The site on this target, an ARID DNA-binding domain-containing protein from Mucorales, poses a mixed chemical problem. Its helices and loops place greasy and aromatic side chains beside polar groups and positive charges. A binder must cover nonpolar surface while replacing the hydrogen bonds that buried polar groups would otherwise make with water.

Target sequence: MSKAIDPIERTTEYAQFIDDLHSFHARKGTTLQAEPILGGQKLDLLKIYKAVMEAGGFDQVTKKRSWKHIGDAFDFPKTCTNSAYILKGVYIRNLVCNKNIDKHAKLIHRFVI

Starting binder, a 77-residue minibinder: SLRRYVRALRREVRRGGLSRRQRRAARDFIRSFENGDFQQYQPNDSPEEILRGYLELDHDFSDDEIDDFLRLVRRAQ

Co-folded model of the target and the binder:
């Protein structure tokens, strides 16, 4: 049985992005989930971040209910019917650590950007 | 717990009282749970909030459709 597909391009940009996320999570006392799996593939957190930013940012994607469209970048199999919910959750857990939208969400968003 | 909600959904699918749209969403949710998709992250959301978000985001249920679905699940517990 094959393991999950690993489509992640681990460039210098990716490595720096992951290192920054590790440092942020260490400061917050949380643990980064660097390589979550969905639809039989490892999810590229940098690719998720870029897709969300291209779509206008987390708040716009959520407001416009466009999380399913974010999933279009990943070529998930048709049997993967939970990509919108899971991608939003992966983003919140790893790229925005706190659901408190006031001060902490703004600071975390700027730091991760 | 999310496992309790999935057990209730399996029961409702077997009974055949769900609409075609509701049954598809229930079967897809059960499959997602069985695949372990929800366990790889730790949301603060309750099982009901998880199901609500899933129905809205992946199945395009309206608020009324979500409320109807959740009432069926609550009764099955």

All structures and effects here are computed by comparing modelled interfaces, and none is measured. Every edit is to the binder, and each variant is compared with the working design, the best so far.

## Variant 1

What follows from Phe38 to Trp with Ser62 to Asp? Phe38 rests on target Tyr85 and Ile86, while Ser62 has no stable contact.

Prediction: The pair is predicted to boost binding, and both edits enter the working design. Trp38 keeps the old partners and adds target Asn82, while Asp62 stays clear of the target. The larger ring may fill the space better, though a charge effect cannot be excluded.

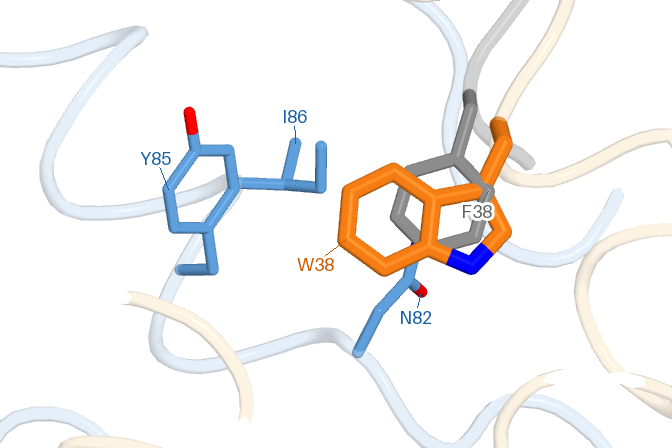
Phe38 to Trp beside target Asn82, Tyr85 and Ile86, with the old binder overlaid on the new pose (old side chain gray, new orange, target blue). Here and below, any dashes link polar atoms that lie close in one sampled model; the text follows the consensus of the predictions, so the two can differ.

## Variant 2

How do Gly36 to Ser and Gly53 to Ile fare? Gly36 makes no lasting contact, and Gly53 grazes target Tyr85.

Prediction: Together they are predicted to diminish binding greatly. Ile53 meets Tyr85, but binder Ser32 loses hydrogen bonds to the backbone of target Thr79 and Thr81. Added bulk may shift the binder, or its loop may need the flexibility of Gly36.

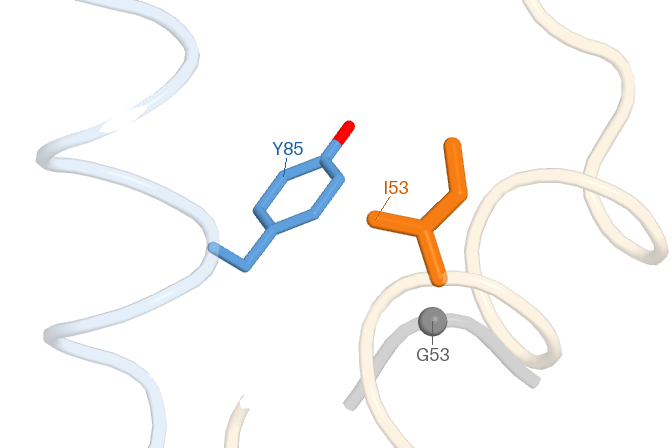
Gly53 to Ile beside target Tyr85.

## Variant 3

What about Asp28 to Leu with Leu57 to Ser? Asp28 lies against target Thr81, and Leu57 against target Ala84, Tyr85 and Lys88.

Prediction: These edits are predicted to diminish binding sharply. Leu28 retains the Thr81 contacts, whereas Ser57 no longer reaches Lys88. Lost nonpolar cover at position 57 is a plausible cause.

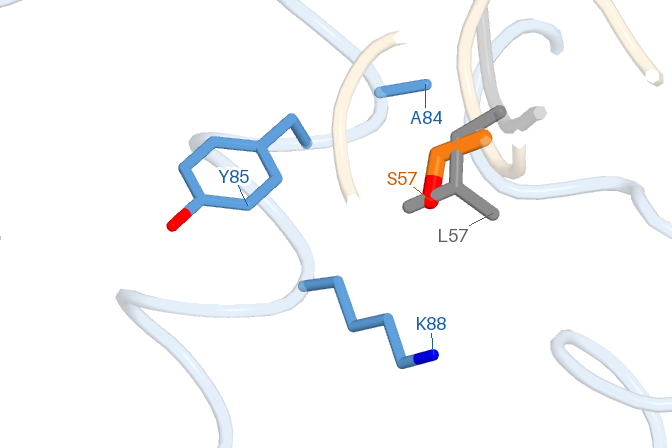
Leu57 to Ser beside target Ala84, Tyr85 and Lys88.

## Variant 4

What happens with Gly53 to Arg and Asp58 to Ser? Gly53 skims target Tyr85. Asp58 touches target Asn82 and hydrogen-bonds to the backbone of target Ser83, Ala84 and Tyr85.

Prediction: Binding is predicted to diminish greatly. Arg53 lies on Tyr85, and Ser58 bonds only to the backbone of target Thr81. Asp58 appears to cap the start of a target helix, where exposed NH groups suit a carboxylate. Serine gives up that cap, and Arg53 may add crowding.

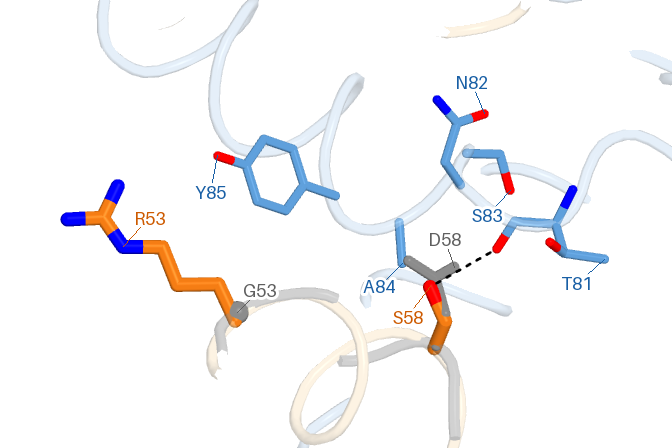
Asp58 to Ser and Gly53 to Arg beside target Thr81, Asn82, Ser83, Ala84 and Tyr85.

## Variant 5

How does the site respond to Asp28 to Glu and Tyr54 to Arg? Asp28 touches target Thr81 and bonds to it through its own backbone. Tyr54 leans on target Asn82.

Prediction: The combination is predicted to diminish binding substantially. Glu28 loses the backbone bond, while Arg54 keeps Asn82 and gains target Thr81 and Tyr85. A positive charge may sit poorly where an aromatic ring packed, although Glu28 could share the blame.

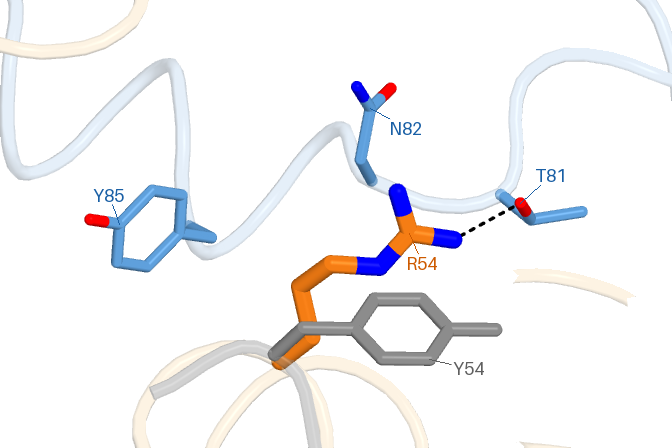
Tyr54 to Arg beside target Thr81, Asn82 and Tyr85.

## Variant 6

What do Asn35 to Arg and Glu49 to Phe do? Asn35 hydrogen-bonds to target Thr79, and Glu49 brushes target Tyr85.

Prediction: They are predicted to diminish binding steeply. Arg35 only grazes target Thr79 and Asn82, Phe49 finds no steady partner, and binder Arg31 and Ser32 lose contacts with Thr79. Long, charged arginine may unsettle the fit along this target loop.

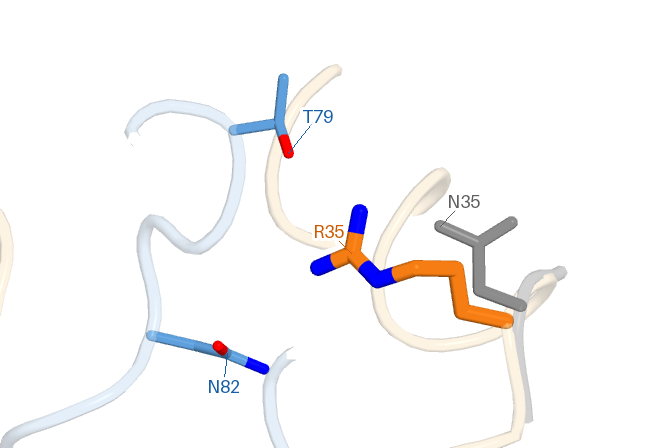
Asn35 to Arg beside target Thr79 and Asn82, with the old binder overlaid on the new pose.

## Variant 7

What comes of Asp45 to Gln with Ile50 to Phe? Both residues meet target Tyr85, Asp45 by a hydrogen bond and Ile50 by packing.

Prediction: This variant is predicted to diminish binding greatly. Both contacts survive, so they explain little, but binder Ser32 and Asn35 lose bonds to the target loop. Phenylalanine may be too bulky, or the charge at position 45 may matter.

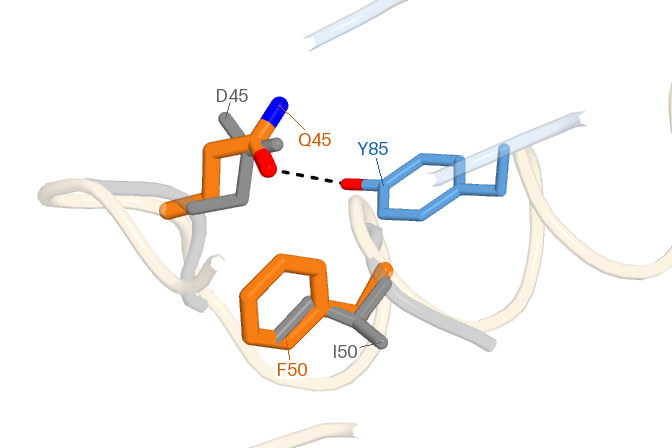
Asp45 to Gln and Ile50 to Phe beside target Tyr85.

## Variant 8

What is the effect of Tyr41 to Glu and Gln42 to Met? Tyr41 covers target Tyr85, Ile86 and Gly89. The backbone of Gln42 bonds to target Arg93.

Prediction: Binding is predicted to stay about level, and neither edit is kept. Glu41 forms a salt bridge with Arg93, and Met42 takes over the patch that tyrosine covered. The two positions seem to trade jobs.

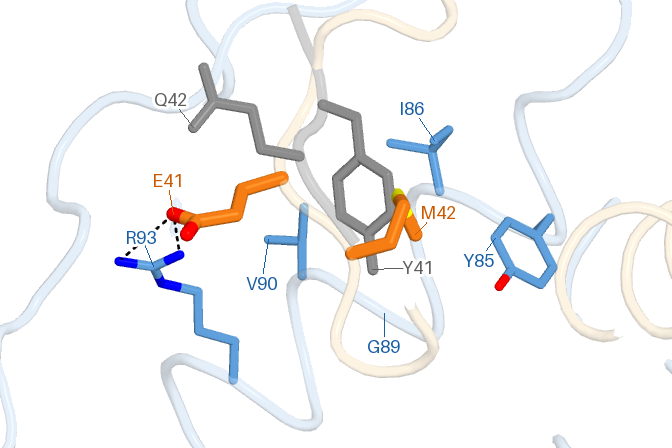
Tyr41 to Glu and Gln42 to Met beside target Tyr85, Ile86, Gly89 and Arg93.

## Variant 9

How do Asp37 to Asn and Tyr54 to Phe compare? Asp37 touches target Leu38 and Cys80 and bonds to target Gly39 and Asn82. Tyr54 rests on Asn82.

Prediction: The edits are predicted to boost binding, and both join the working design. Asn37 now bonds to the backbone of target Thr79, Phe54 stays on Asn82, and binder Ser32 regains Asn82. Shedding the tyrosine hydroxyl may ease packing, but neither edit is tested alone.

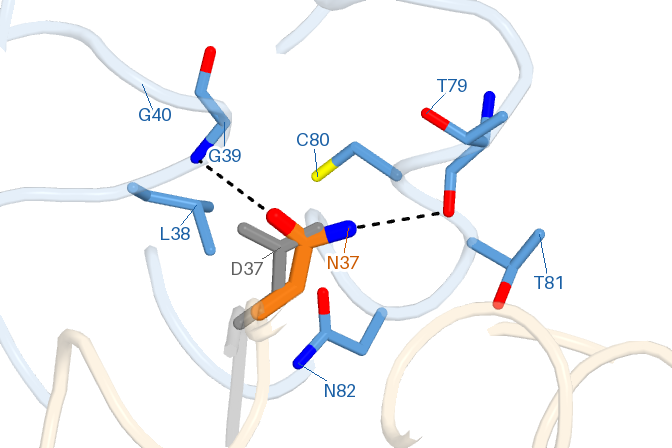
Asp37 to Asn beside target Leu38, Gly39, Thr79, Cys80 and Asn82.

## Variant 10

What if the edits are Asn37 to Leu and Trp38 to Phe? Asn37 touches target Cys80 and bonds to target Thr79 and Asn82. Trp38 spans target Asn82, Tyr85 and Ile86.

Prediction: This pairing is predicted to diminish binding heavily. Leu37 keeps only Cys80, Phe38 misses Ile86, and binder Ser32 loses hydrogen bonds. Leucine probably suits these polar surroundings poorly, and the smaller ring may add to the cost.

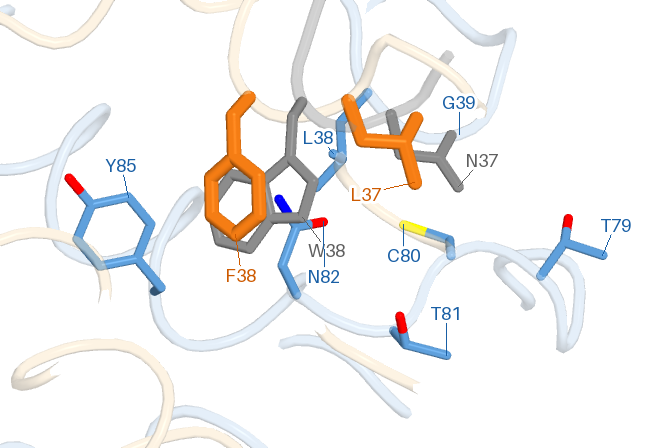
Asn37 to Leu and Trp38 to Phe beside target Thr79, Cys80, Asn82 and Tyr85.

## Variant 11

Where do Asp28 to Ser and Asp58 to Thr lead? Asp28 sits against target Thr81, and Asp58 bonds to the target backbone from Ser83 to Tyr85.

Prediction: Binding is predicted to diminish severely. The model cannot place the binder reliably, so no new contacts can be read. Threonine, like serine, probably cannot replace the carboxylate cap.

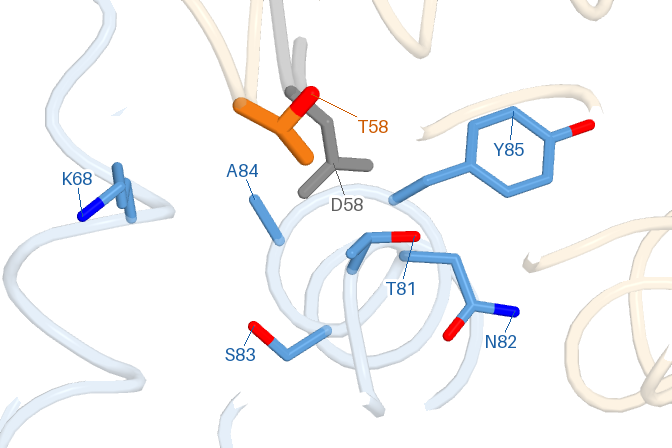
Asp58 to Thr with target Lys68, Asn82, Ser83, Ala84 and Tyr85.

## Variant 12

What results from Asn35 to His and Tyr41 to Arg? Asn35 lies on target Thr79. Tyr41 now touches target Gln33, Pro36, Ile86 and Val90.

Prediction: The two are predicted to boost binding and are carried into the working design. His35 stays on Thr79, while Arg41 only brushes target Tyr85 and Ile86. Binder Asn37 gains target Leu38, and binder Gln42 bonds to the backbone of target Gly89. The binder loop may settle better, but the edited residues' own contacts do not explain the gain.

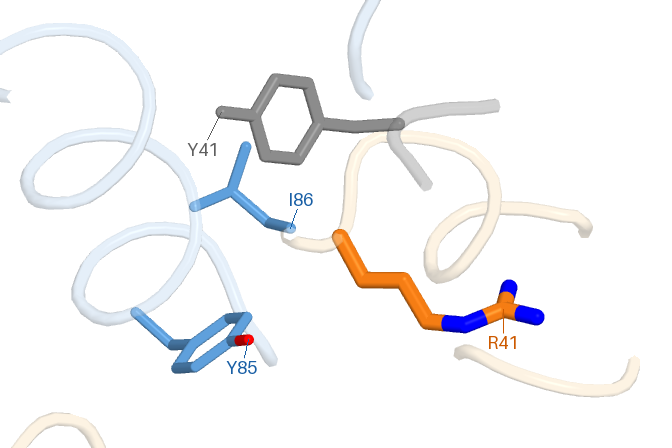
Tyr41 to Arg beside target Tyr85 and Ile86, with the old binder overlaid on the new pose.

## Variant 13

How do Asp45 to Glu and Ile50 to Val perform? Asp45 hydrogen-bonds to target Tyr85, and Ile50 rests against it.

Prediction: They are predicted to leave binding essentially unchanged and are not adopted. Both contacts persist, probably because the edits preserve the acid and the branched aliphatic character, unlike those of variant 7.

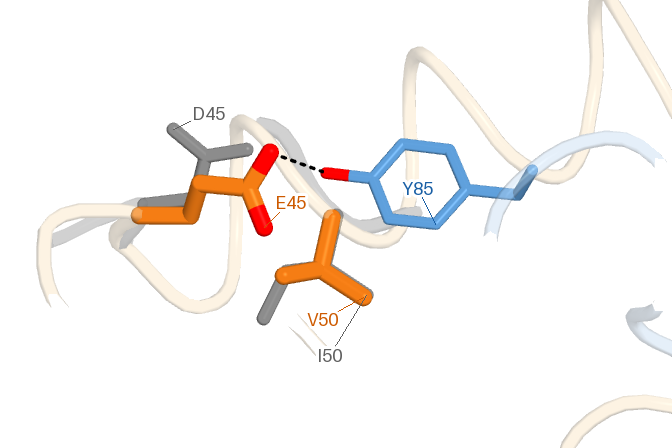
Asp45 to Glu and Ile50 to Val beside target Tyr85.

## Variant 14

What follows Arg31 to Ile and Gln40 to Asn? Arg31 lies along target Thr79 and Thr81. Gln40 bonds to target Gln33 and Ile37 and touches target Pro36 and Ile86.

Prediction: Little change in binding is predicted, so the working design stands. Ile31 touches only Thr79, and Asn40 keeps the hydrogen bonds without the packing. The lost contacts seem to contribute little.

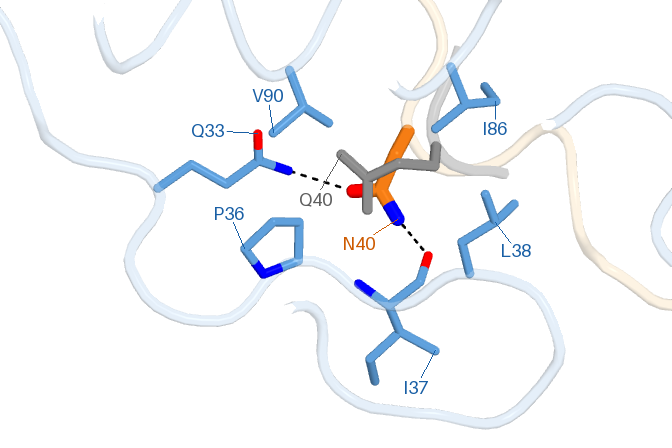
Gln40 to Asn beside target Gln33, Pro36, Ile37 and Ile86.

## Variant 15

What about His35 to Trp with Asp58 to Pro? His35 touches target Thr79. Asp58 caps the target helix and now forms a salt bridge with target Lys68.

Prediction: These edits are predicted to diminish binding drastically, and no dependable pose emerges. Proline offers no carboxylate and may distort the binder's third helix. The bulk of Trp35 could also contribute.

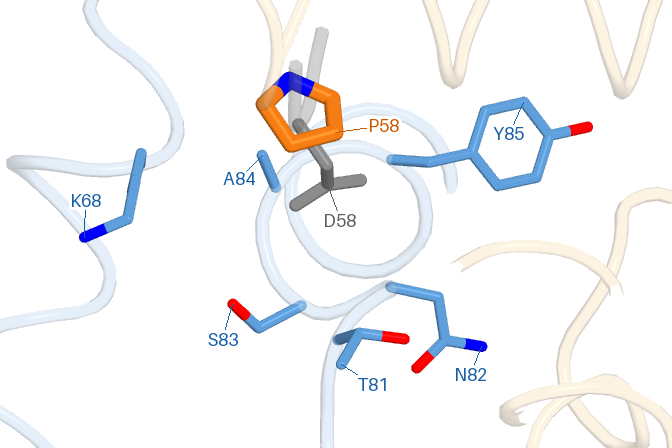
Asp58 to Pro with target Lys68, Asn82, Ser83, Ala84 and Tyr85.

## Variant 16

What do Ser32 to Ala and Gln39 to Arg bring? Ser32 hydrogen-bonds to target Thr79, Thr81 and Asn82. Gln39 has no regular partner on the target.

Prediction: Binding is predicted to hold steady, and the edits are set aside. Ala32 touches Asn82 and bonds to Thr81 through its own backbone, while Arg39 remains free. The serine hydroxyl seems dispensable, so its lost bonds in earlier variants may be symptoms of a shifted pose.

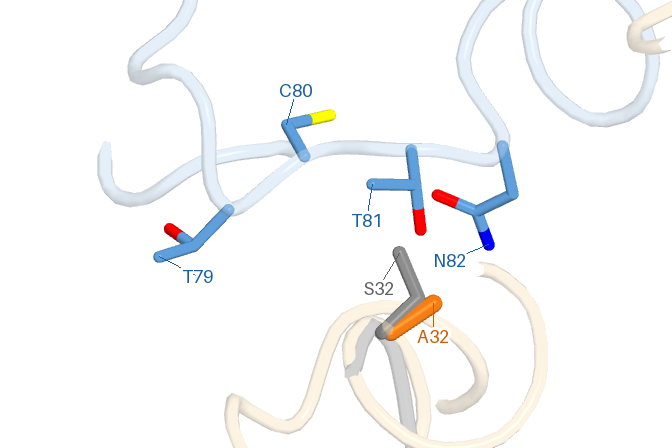
Ser32 to Ala beside target Thr79, Cys80, Thr81 and Asn82.

## Variant 17

How does Gln40 to Met fare with Asp45 to Glu? Gln40 bonds to target Gln33 and Ile37 while touching target Pro36 and Ile86. Asp45 bonds to target Tyr85.

Prediction: The effect on binding is predicted to be negligible, and neither edit is retained. Met40 rests on Pro36, Ile37 and Ile86, and Glu45 keeps the Tyr85 bond. Nonpolar packing apparently substitutes for hydrogen bonding at position 40.

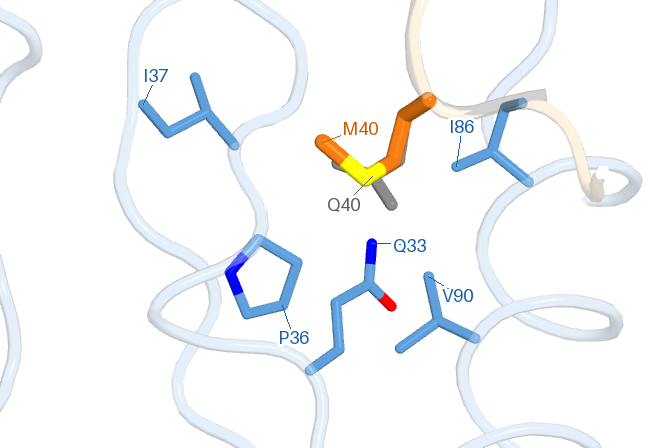
Gln40 to Met beside target Gln33, Pro36, Ile37 and Ile86.

## Variant 18

What happens with Asn37 to Glu and Leu57 to Thr? Asn37 bonds to target Gly39, Thr79 and Asn82. Leu57 covers target Ala84, Tyr85 and Lys88.

Prediction: The variant is predicted to diminish binding. Glu37 loses the Thr79 bond. Thr57 bonds to the Tyr85 backbone but, like serine, falls short of Lys88. That recurring loss suggests position 57 needs leucine's reach, though Glu37 may also cost something.

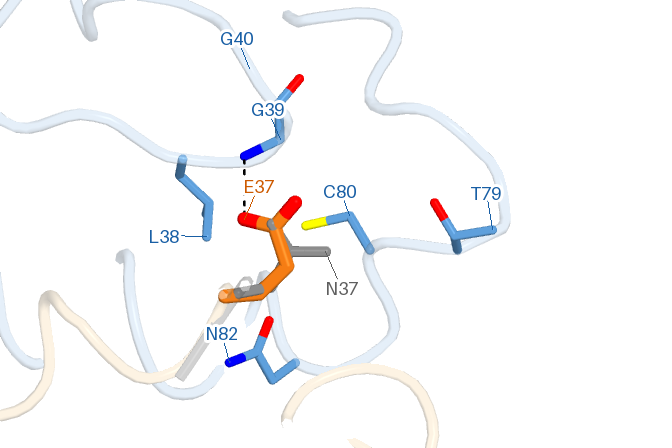
Asn37 to Glu beside target Leu38, Gly39, Thr79, Cys80 and Asn82.

## Variant 19

What comes of Ser32 to Ala with Asn37 to Asp? Both residues hydrogen-bond to target Thr79 and Asn82, and Asn37 also meets target Leu38, Gly39 and Cys80.

Prediction: Binding is predicted to remain much the same, leaving the working design in place. Ala32 only packs against Asn82, and Asp37 keeps Leu38, Gly39 and Asn82. Either short polar residue seems acceptable at position 37, which hints that Phe54 matters more in variant 9.

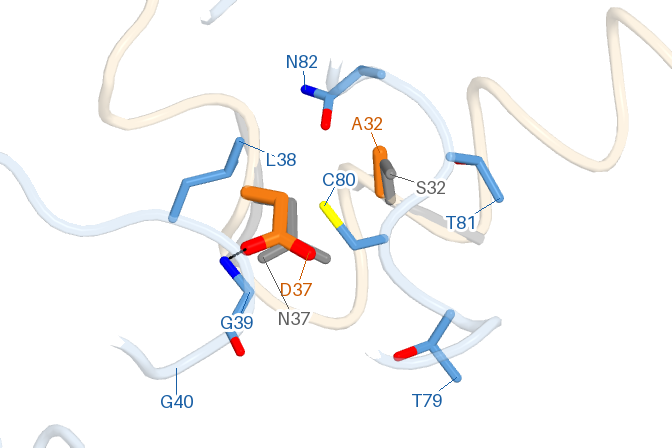
Asn37 to Asp and Ser32 to Ala beside target Leu38, Gly39, Thr79, Cys80 and Asn82.

## The target's preferences

The best design is variant 12, which carries Asn35 to His, Asp37 to Asn, Phe38 to Trp, Tyr41 to Arg, Tyr54 to Phe and Ser62 to Asp. Its interface is modelled with confidence, and it is predicted to bind far better than the starting binder.

Final sequence: SLRRYVRALRREVRRGGLSRRQRRAARDFIRSFEHGNWQQRQPNDSPEEILRGFLELDHDFDDDEIDDFLRLVRRAQ

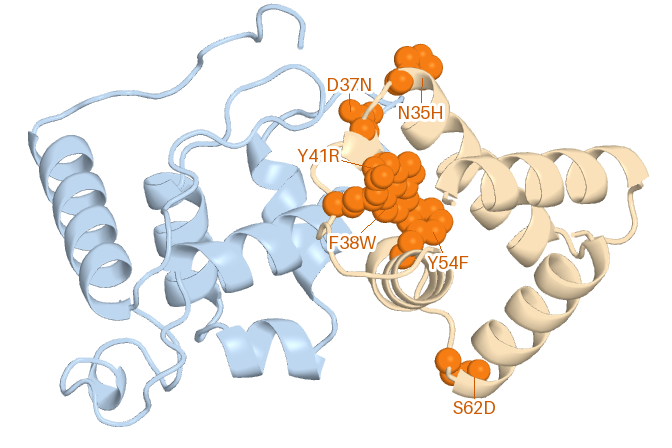
The whole final complex, with the target pale blue, the binder pale orange and side chains that differ from the start as orange spheres.

Because the edits come in pairs, each position's role is an inference. The predictions most consistently favor binder Asp58, capping the helix at target Ser83 to Tyr85 and pairing with target Lys68. Around target Asn82 and Tyr85, they favor nonpolar cover from binder Trp38, Phe54, Leu57 and either Ile or Val at 50, with an acid at 45 bonding to Tyr85.

Along the target loop from Thr79 to Asn82, they favor binder Asp28, Ser or Ala at 32, His35, and Asn or Asp at 37. Binder positions 31 and 39 to 42 appear more permissive, with Arg41 in the best design.

The predictions argue against replacing binder Asp58, putting a small polar residue at 57, or adding bulk at 50 or 53. They also disfavor Leu at 37, Arg at 54, and Arg or Trp at 35.